# Shaping an antibody against ribonuclease P protein component 1

Ribonuclease P protein component 1 is a subunit of the enzyme that trims precursor tRNAs. The site considered here consists mostly of strands, where hydrophobic side chains lie among charged ones, bordered by loops and short helices.

Target sequence: MTLTAQNLVRHELTGMEVEVVISKDPNKIGIKGVVVEESKNLLTIKTSKNETKIPKKECVFRFKLGGQKIDINGEKLVGRPEDRIKR

Starting antibody Fv: VH: EVQLLESGGGLVQPGGSLRLSCAASGFTIRRYAMSWVRQAPGKGLEWVSSIRRRSDTTYYADSVKGRFTISRDNSKNTLYLQMNSLRAEDTAVYYCARLDFSYNPSRSNKAVWGQGTTVTVSS VL: QAVLTQPASLSASPGASASLTCTLRSGINVGNHLIYWYQQKPGSPPQYLLRYLDDSFKQQGSGVPSRFSGSKDASANAGILLISGLQSEDEADYYCMIEHDDKIVFGGGTKLTVL

Co-folded model of the target and the binder:
């Protein structure tokens, strides 16, 4: 299965490796870990140190699955997985 | 206001060593990923090494791995490149760069590059 | 196989448009990558121009004229830098850049000549 930015918006994100590559809050840039929880507006990312809640709208995220990396505007990820799948 | 100033270049024989320094002003070096990029005479840009923001994690181009070491001293706000076992193909202008940009487009959204320091490896 | 391929040179007339391509290696999908563009004039360090992910995320560098724009051509697997209304000052070397496998990769650069 080949992930793209278009089909990633229709998948649940829990369990994916992620990095915040762009953020309106400069203290969030470079946060890297695994998505452990997702709400309508937030991703919870488990890093090596802690869990951090990151607003979807304010970021560009880099997701990794296998050897593939996908940069996606977090505005496209707003909504719960069940709602995004209907789109 | 944001500046990078490289130093430490020079003429060195093959097999020799040099340490490049890059003094940063106008920002805190630890908060950003920092990179070295080189350009051989008449050639294109070649990434050499980076160090992650807020981390000591480092990355190297295959051509320099095992010979070069990137580091930073946060108390001096300075980035370093230790270059060992130098070869003729390492001859280049070496740029210090902050390639990591803020999201806020109402502020300056610049990469910051130094003016470069020249390394010449020649017998 | 190079990760990024750019034509070595391109010529265009003043007032015309130039379309500079940055083709990604087969197996690396252009749609998945933030593409950065830099301009370099002789004797100077590179200058950031813009970055492009998609129509909802693209950012111009400070002081970069709006006649510079980025896009992607999915069928060619390429990032595109479009320079419209070419001026003599646009004569320079242009580099694309991506992050791939935790490394920064530059294209070989395109020398743009404005004749």
């Amino acid at each position: 299965m080949t992930l793209t930015a278009q089909n990633l918006v229709r998948h649940e994100l829990t369990g994916m490796e992620v990095e915040v590559v762009i953020s309106k809050d400069p203290n969030k840039i470079g946060i890297k870990g695994v998505v452990v929880e997702e709400s309508k507006n937030l991703l919870t990312i488990k890093t090596s140190k802690n869990e951090t809640k990151i607003p979807k709208k304010e970021c560009v995220f880099r997701f990794k699955l296998g050897g593939q990396k996908i940069d996606i505007n977090g505005e496209k990820l707003v909504g719960r997985p069940e709602d995004r799948i209907k789109r | 206001e944001v500046q990078l100033l490289e130093s430490g270049g020079g003429l060195v024989q093959p097999g020799g060593s040099l340490r490049l320094s890059c003094a940063a002003s106008g920002f805190t070096i630890r908060r950003y990923a920092m990179s070295w990029v080189r350009q051989a005479p008449g050639k294109g840009l070649e990434w050499v090494s980076s160090i992650r923001r807020r981390s000591d994690t480092t990355y190297y181009a295959d051509s320099v791995k095992g010979r070069f070491t990137i580091s930073r001293d946060n108390s001096k706000n300075t980035l370093y490149l230790q270059m060992n076992s130098l070869r003729a193909e390492d001859t280049a202008v070496y740029y210090c760069a902050r390639l990591d940009f803020s999201y806020n487009p109402s502020r300056s959204n610049k990469a910051v590059w130094g003016q470069g320091t020249t390394v010449t490896v020649s017998s | 196989q190079a990760v990024l391929t750019q034509p070595a040179s391109l010529s265009a007339s003043p007032g015309a448009s130039a379309s500079l391509t940055c083709t990604l290696r087969s197996g690396i999908n252009v749609g998945n990558h933030l593409i950065y563009w830099y301009q370099q004039k002789p004797g100077s360090p590179p200058q950031y121009l813009l970055r492009y992910l998609d129509d909802s995320f693209k950012q111009q560098g400070s002081g970069v004229p709006s006649r510079f724009s980025g896009s992607k051509d999915a069928s060619a697997n390429a990032g595109i830098l479009l320079i419209s209304g070419l001026q003599s000052e646009d004569e320079a070397d242009y580099y694309c850049m991506i992050e791939h496998d935790d490394k920064i990769v530059f294209g070989g650069g395109t020398k743009l000549t404005v004749l």

Numbering runs sequentially along each chain. All structures are modelled, and each effect on binding is computed rather than measured. Every variant is built on the best design so far, the incumbent, and its mutations are kept only after a predicted gain.

## The light-chain loops and CDR-H3

The first variant has tyrosine in place of light-chain Phe57 and lysine in place of light-chain His33. It is predicted to bind worse. Phe57, in CDR-L2, rests on target Ile22 and Val60, while His33 grazes target Lys69 and Asp71. No reliable pose emerges, but a hydroxyl may suit the hydrophobic patch poorly.

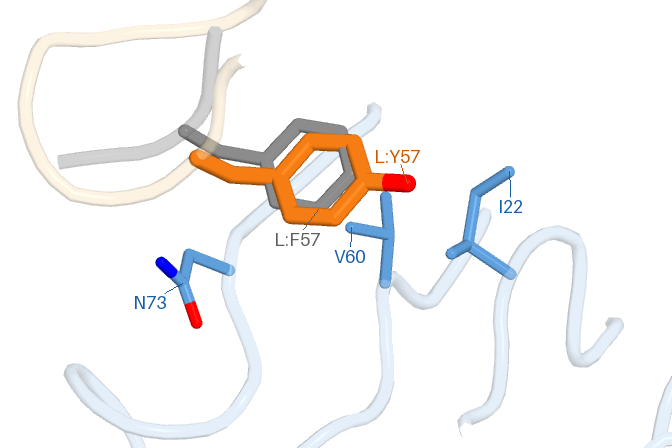
Tyrosine (orange, new) in place of light-chain Phe57 (gray, old), with target Ile22, Val60 and Asn73 (blue). These views use one predicted model apiece and draw its polar contacts as dashes; the text counts only contacts that most of the models share.

Methionine in place of heavy-chain Tyr103, with glycine in place of light-chain Arg51, gives a predicted loss. Both original residues, one in CDR-H3 and one in the framework, lie against target Ile22. The new pose is uncertain, though glycine would plausibly leave a gap.

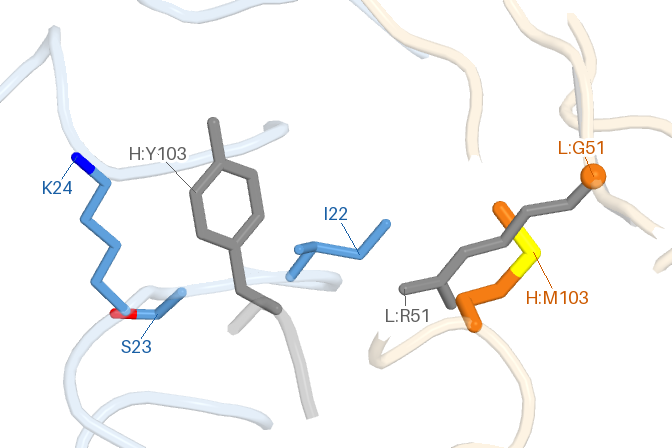
Heavy-chain Met103 and light-chain Gly51, overlaid on the earlier pose beside target Ile22 and Lys24.

With methionine in place of heavy-chain Asp100 and isoleucine in place of light-chain Asn32, the predicted loss is large. Asp100 only brushes target Ile29, but Asn32, in CDR-L1, touches target Ile70 and shares a backbone hydrogen bond with Asp71. Branched isoleucine might distort that pairing, although the variant cannot be placed confidently.

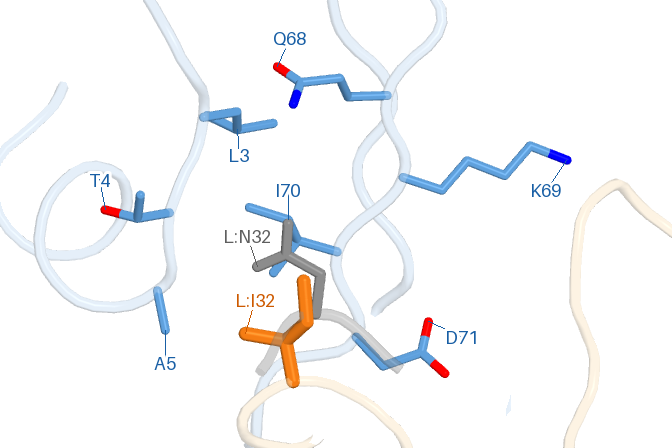
Isoleucine in place of light-chain Asn32, with target Ile70 and Asp71.

A variant with aspartate in place of light-chain Asn32 and glycine in place of light-chain Lys103 is predicted to bind far worse. Lys103 has no stable target contact to lose. Repulsion between the new aspartate and target Asp71 is plausible, with no dependable pose to confirm it.

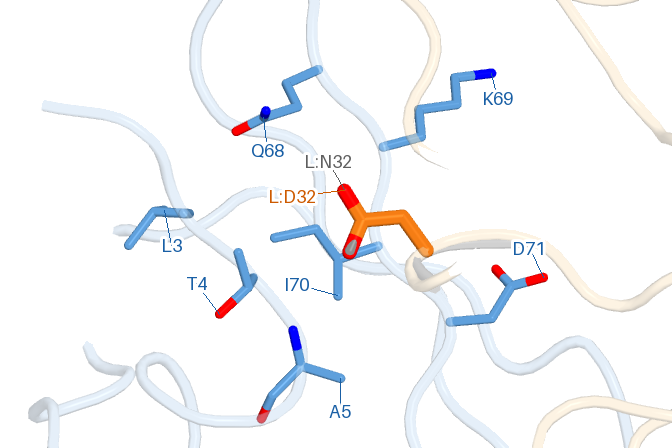
Aspartate in place of light-chain Asn32, overlaid on the earlier pose beside target Asp71.

## CDR-H2 and CDR-L1

Tyrosine in place of heavy-chain Arg31, glutamate in place of heavy-chain Arg52 and tyrosine in place of light-chain His33 together bring a predicted gain, making a new incumbent. Arg52 forms a salt bridge with target Glu19 but sits near the like-charged Lys32; Glu52 pairs with that lysine instead. Tyr33 packs against target Lys69, while Tyr31 makes no steady contact. Either charge matching or packing could contribute.

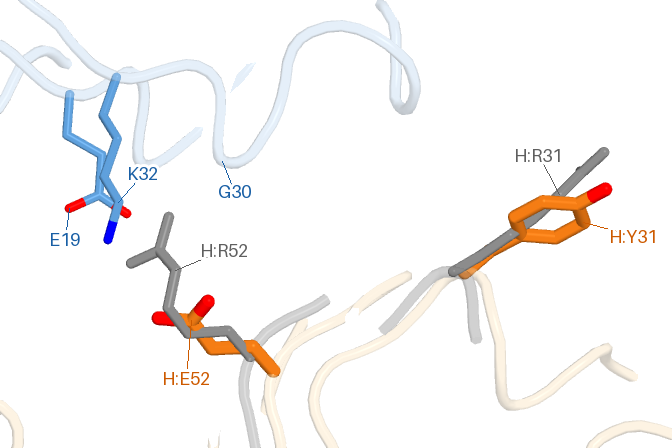
The mutations to heavy-chain Glu52 and Tyr31, with target Glu19 and Lys32.

Aspartate in place of light-chain Asn32, with histidine in place of light-chain Tyr33, produces a large predicted loss. In the incumbent, Asn32 also hydrogen-bonds to the backbone of target Leu3 and Lys69. The pose is unresolved, but these bonds and the tyrosine's packing are both at risk.

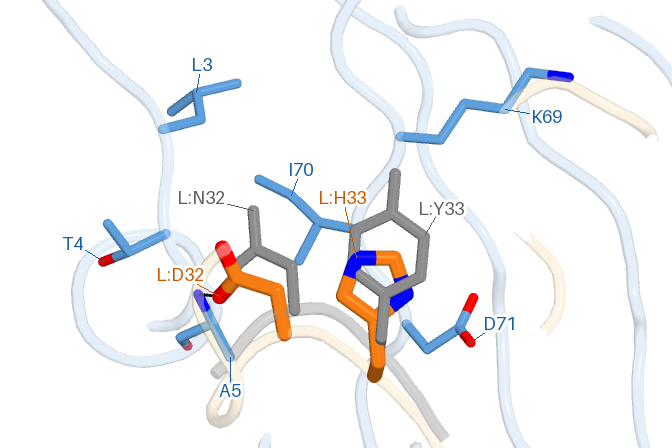
The mutations to light-chain Asp32 and His33, with target Leu3, Lys69 and Asp71.

## CDR-L2 and the heavy-chain loops

Given leucine in place of heavy-chain Arg53 and glutamine in place of light-chain Phe57, the antibody is predicted to bind worse. Leucine preserves contact with target Ile29, but polar glutamine loses the ring's contact with target Ile22. The pose shifts, and light-chain Asn32 gives up its bonds to target Leu3 and Lys69.

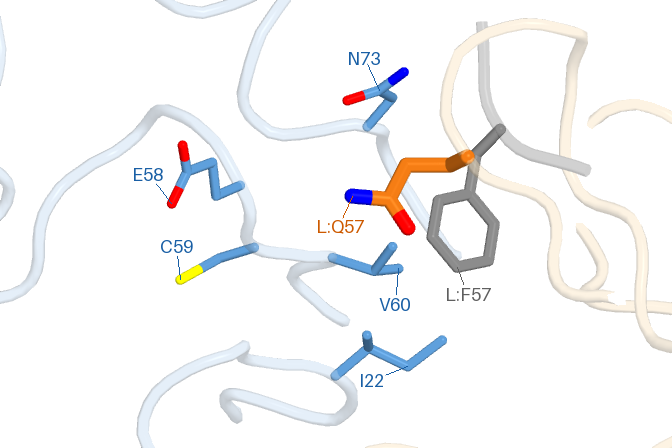
Glutamine in place of light-chain Phe57, with target Ile22, Val60 and Asn73.

Methionine in place of heavy-chain Arg53 accompanies tyrosine in place of light-chain Ser56, for a large predicted loss. Arg53 leans on target Ile29, and Ser56 hydrogen-bonds to target Asn73. A bulky ring may not fit there, though no trustworthy pose is available.

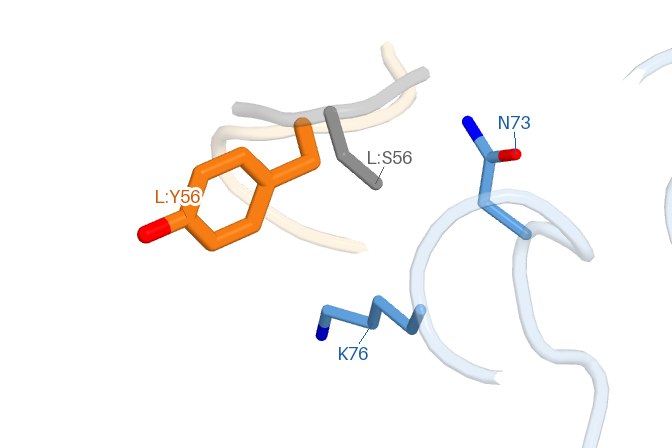
Tyrosine in place of light-chain Ser56, with target Asn73 and Lys76.

In heavy-chain CDR-H3, lysine in place of Asp100 and aspartate in place of Asn104 yield a large predicted loss. Lys100 gains a salt bridge to target Glu19, and position 104 still touches target Lys24. However, heavy-chain Arg53 leaves target Ile29, and light-chain Tyr33 leaves target Lys69. A new bridge apparently need not offset packing lost elsewhere.

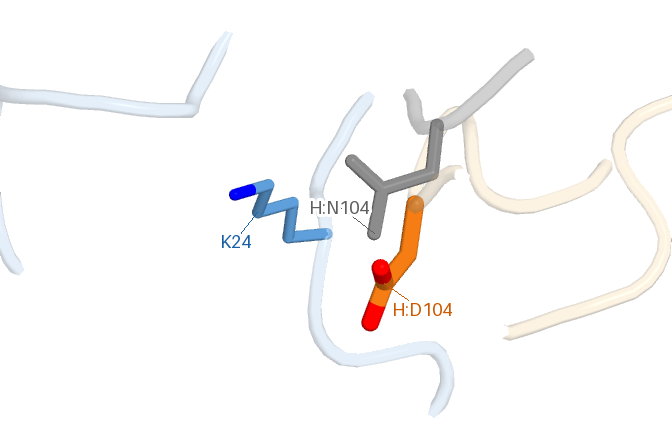
Aspartate in place of heavy-chain Asn104, with target Lys24.

With arginine in place of heavy-chain Glu52 and serine in place of heavy-chain Thr57, the design is predicted to bind better and becomes the incumbent. The salt bridge returns from target Lys32 to Glu19, while position 57 stays without steady contact. These contacts do not explain the gain, but the reversal suggests glutamate was not essential to the earlier one.

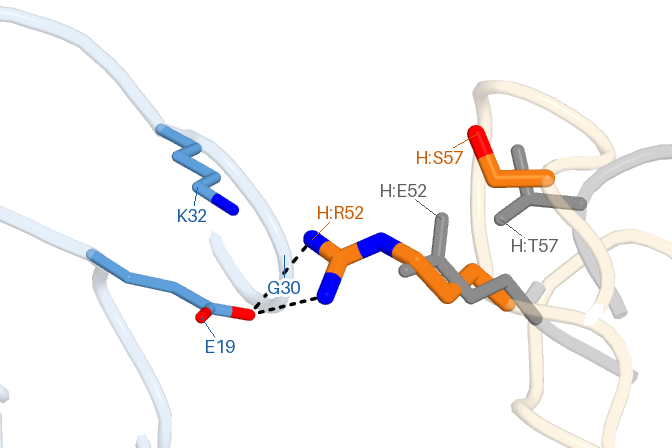
The mutations to heavy-chain Arg52 and Ser57, with target Glu19 and Lys32.

## CDR-L1 beside target Asp71

Glycine in place of light-chain Asn32 and isoleucine in place of light-chain Leu34 give a predicted gain, and both are kept. Glycine retains only the backbone bond to target Asp71, and Ile34 merely grazes target Ile22. Elsewhere, heavy-chain Ser102 gains a backbone bond to target Ser23 and contact with Ile29, although heavy-chain Arg52 loses its bridge. The altered loop may let CDR-H3 settle better.

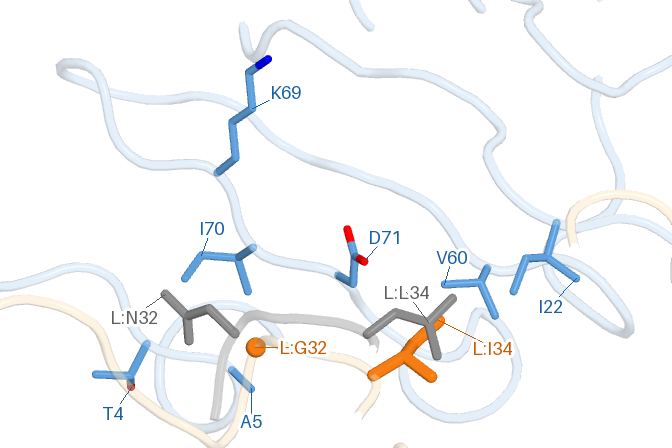
The mutations to light-chain Gly32 and Ile34, with target Ile22, Val60 and Asp71.

With aspartate in place of light-chain Gly32 and histidine in place of light-chain Tyr33, binding is predicted to be far worse. The model finds no convincing pose. Aspartate here has now accompanied large losses in three backgrounds, consistent with repulsion from target Asp71, though never as a lone mutation.

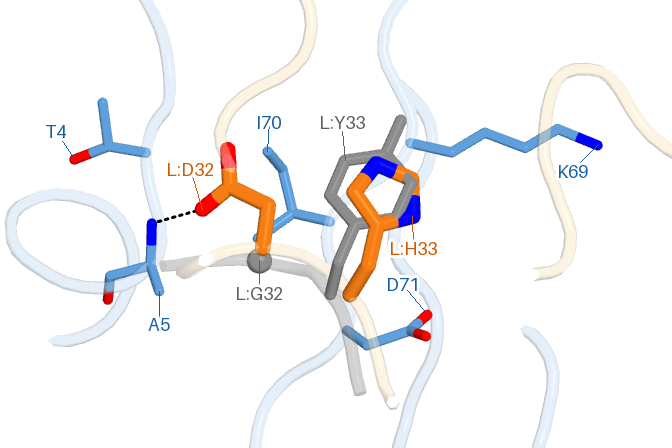
The mutations to light-chain Asp32 and His33, with target Lys69 and Asp71.

## The patch at target Ile22 and Val60

Valine in place of light-chain Tyr36, with isoleucine in place of light-chain Phe57, brings a large predicted loss. Ile57 still meets target Val60 and Asn73, but both positions lose touch with target Ile22. Light-chain Ile34 takes up that contact, seemingly without compensating for the missing rings.

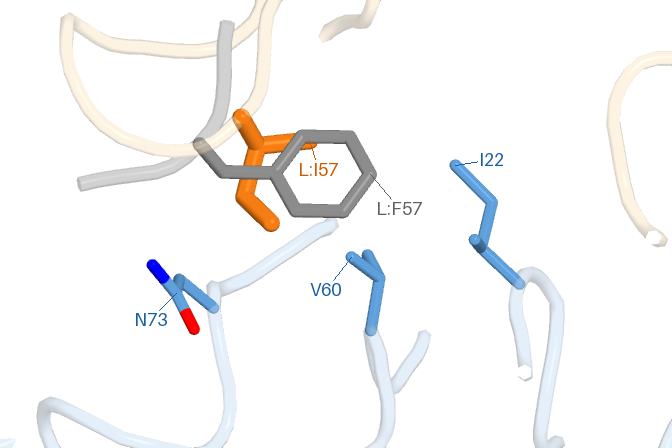
Isoleucine in place of light-chain Phe57, with target Ile22, Val60 and Asn73.

The variant with leucine in place of heavy-chain Ser102 and aspartate in place of light-chain Phe57 is predicted to bind far worse. Its pose is uncertain. Leucine lacks the hydroxyl that bonds to the backbone of target Val21, and aspartate would put a charge against the hydrophobic patch.

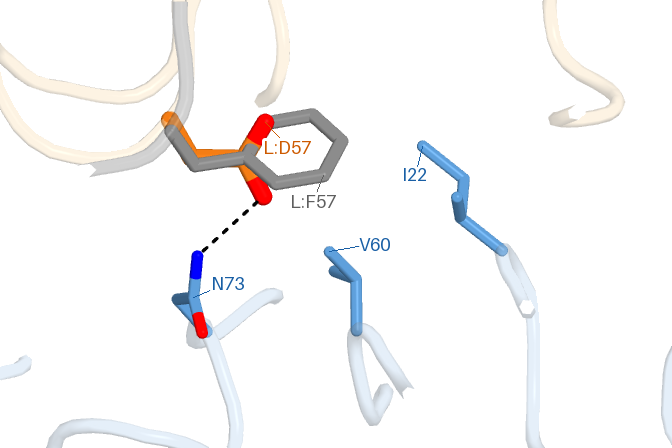
Aspartate in place of light-chain Phe57, with target Ile22, Val60 and Asn73.

## CDR-H3 around target Lys24

Leucine in place of heavy-chain Tyr103 and isoleucine in place of light-chain Gly31 produce a predicted gain and a new incumbent. Leucine keeps the tyrosine's contacts with target Lys24, Pro26 and Ile29. Ile31 packs against target Ala5 and Gln6, where glycine offered little, and heavy-chain Arg52 regains target Glu19. The added packing may help, but neither mutation is tested alone.

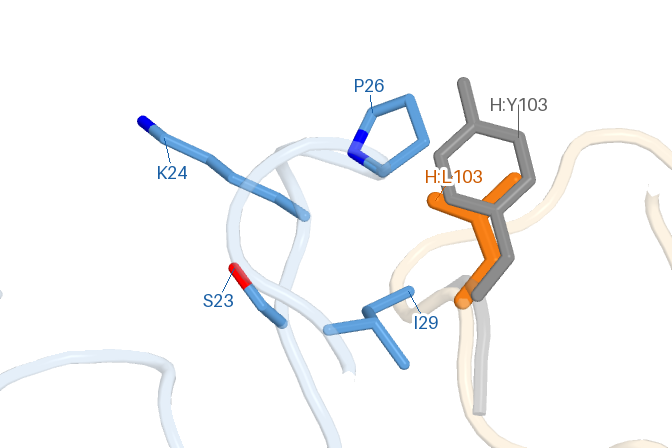
Leucine in place of heavy-chain Tyr103, with target Lys24, Pro26 and Ile29.

Proline in place of heavy-chain Asn104, with leucine in place of light-chain Phe57, leads to a predicted loss. Proline has no amide hydrogen, and the backbone bonds to target Ser23 and Lys24 disappear. Leucine only skims the patch that phenylalanine covered.

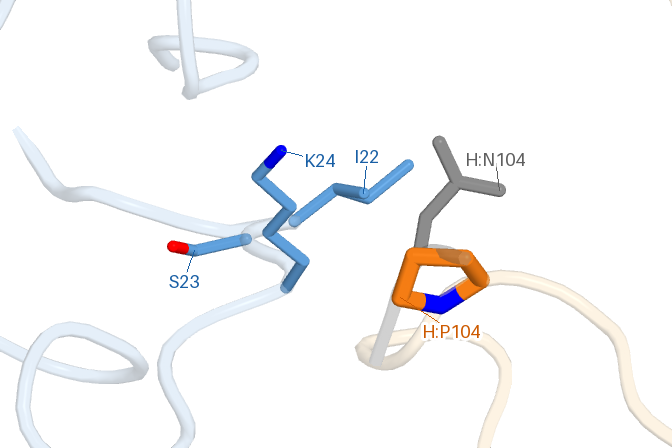
Proline in place of heavy-chain Asn104, with target Ile22, Ser23 and Lys24.

With tyrosine in place of heavy-chain Leu103 and histidine in place of light-chain Tyr33, the predicted loss is large. Tyr103 trades target Pro26 and Ile29 for Ile22, and heavy-chain Ser102 and Asn104 lose their backbone bonds to target Ser23. His33 just reaches target Lys69. Both mutations restore starting residues, which appear to suit this interface less well.

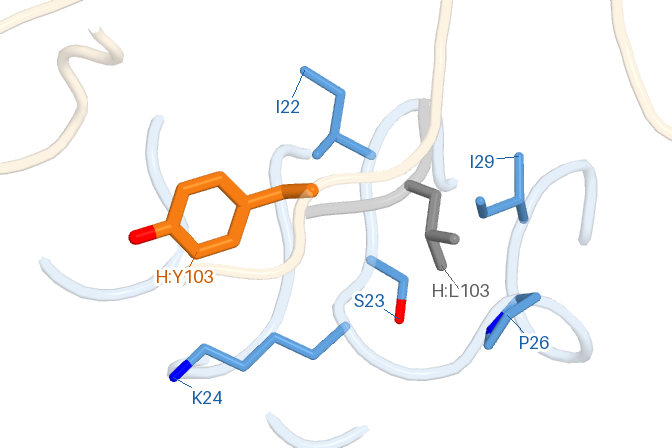
Tyrosine in place of heavy-chain Leu103, with target Ile22, Lys24, Pro26 and Ile29.

## The whole interface

The best design carries heavy-chain Tyr31, Ser57 and Leu103 with light-chain Ile31, Gly32, Tyr33 and Ile34. It is predicted to bind far better than the start, through a confidently modelled interface.

Final sequence: VH: EVQLLESGGGLVQPGGSLRLSCAASGFTIRYYAMSWVRQAPGKGLEWVSSIRRRSDSTYYADSVKGRFTISRDNSKNTLYLQMNSLRAEDTAVYYCARLDFSLNPSRSNKAVWGQGTTVTVSS VL: QAVLTQPASLSASPGASASLTCTLRSGINVIGYIIYWYQQKPGSPPQYLLRYLDDSFKQQGSGVPSRFSGSKDASANAGILLISGLQSEDEADYYCMIEHDDKIVFGGGTKLTVL

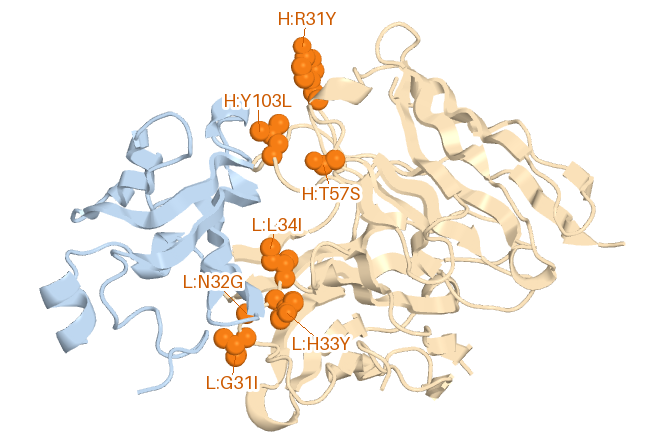
The final complex, with the target pale blue, the antibody pale orange and mutated side chains as orange spheres.

Because mutations always come in combination, preferences at single positions are inferences. The predictions favor backbone pairing in two places: heavy-chain Ser102 and Asn104 along target Ser23 and Lys24, and a small, uncharged light-chain residue 32 opposite target Asp71.

They also favor hydrophobic packing: phenylalanine at light-chain 57 over target Ile22 and Val60, leucine at heavy-chain 103 against target Pro26 and Ile29, and isoleucine at light-chain 31 beside target Ala5 and Gln6. Complementary charges complete the interface, with heavy-chain Arg52 meeting target Glu19, and light-chain Asp54, Glu99 and Asp102, none of them varied, meeting target Lys76, Arg62 and Lys69 respectively.

The predictions argue against replacing light-chain Phe57, putting aspartate or isoleucine at light-chain 32, enlarging light-chain Ser56 or heavy-chain Ser102, and interrupting the backbone pairing with proline at heavy-chain 104.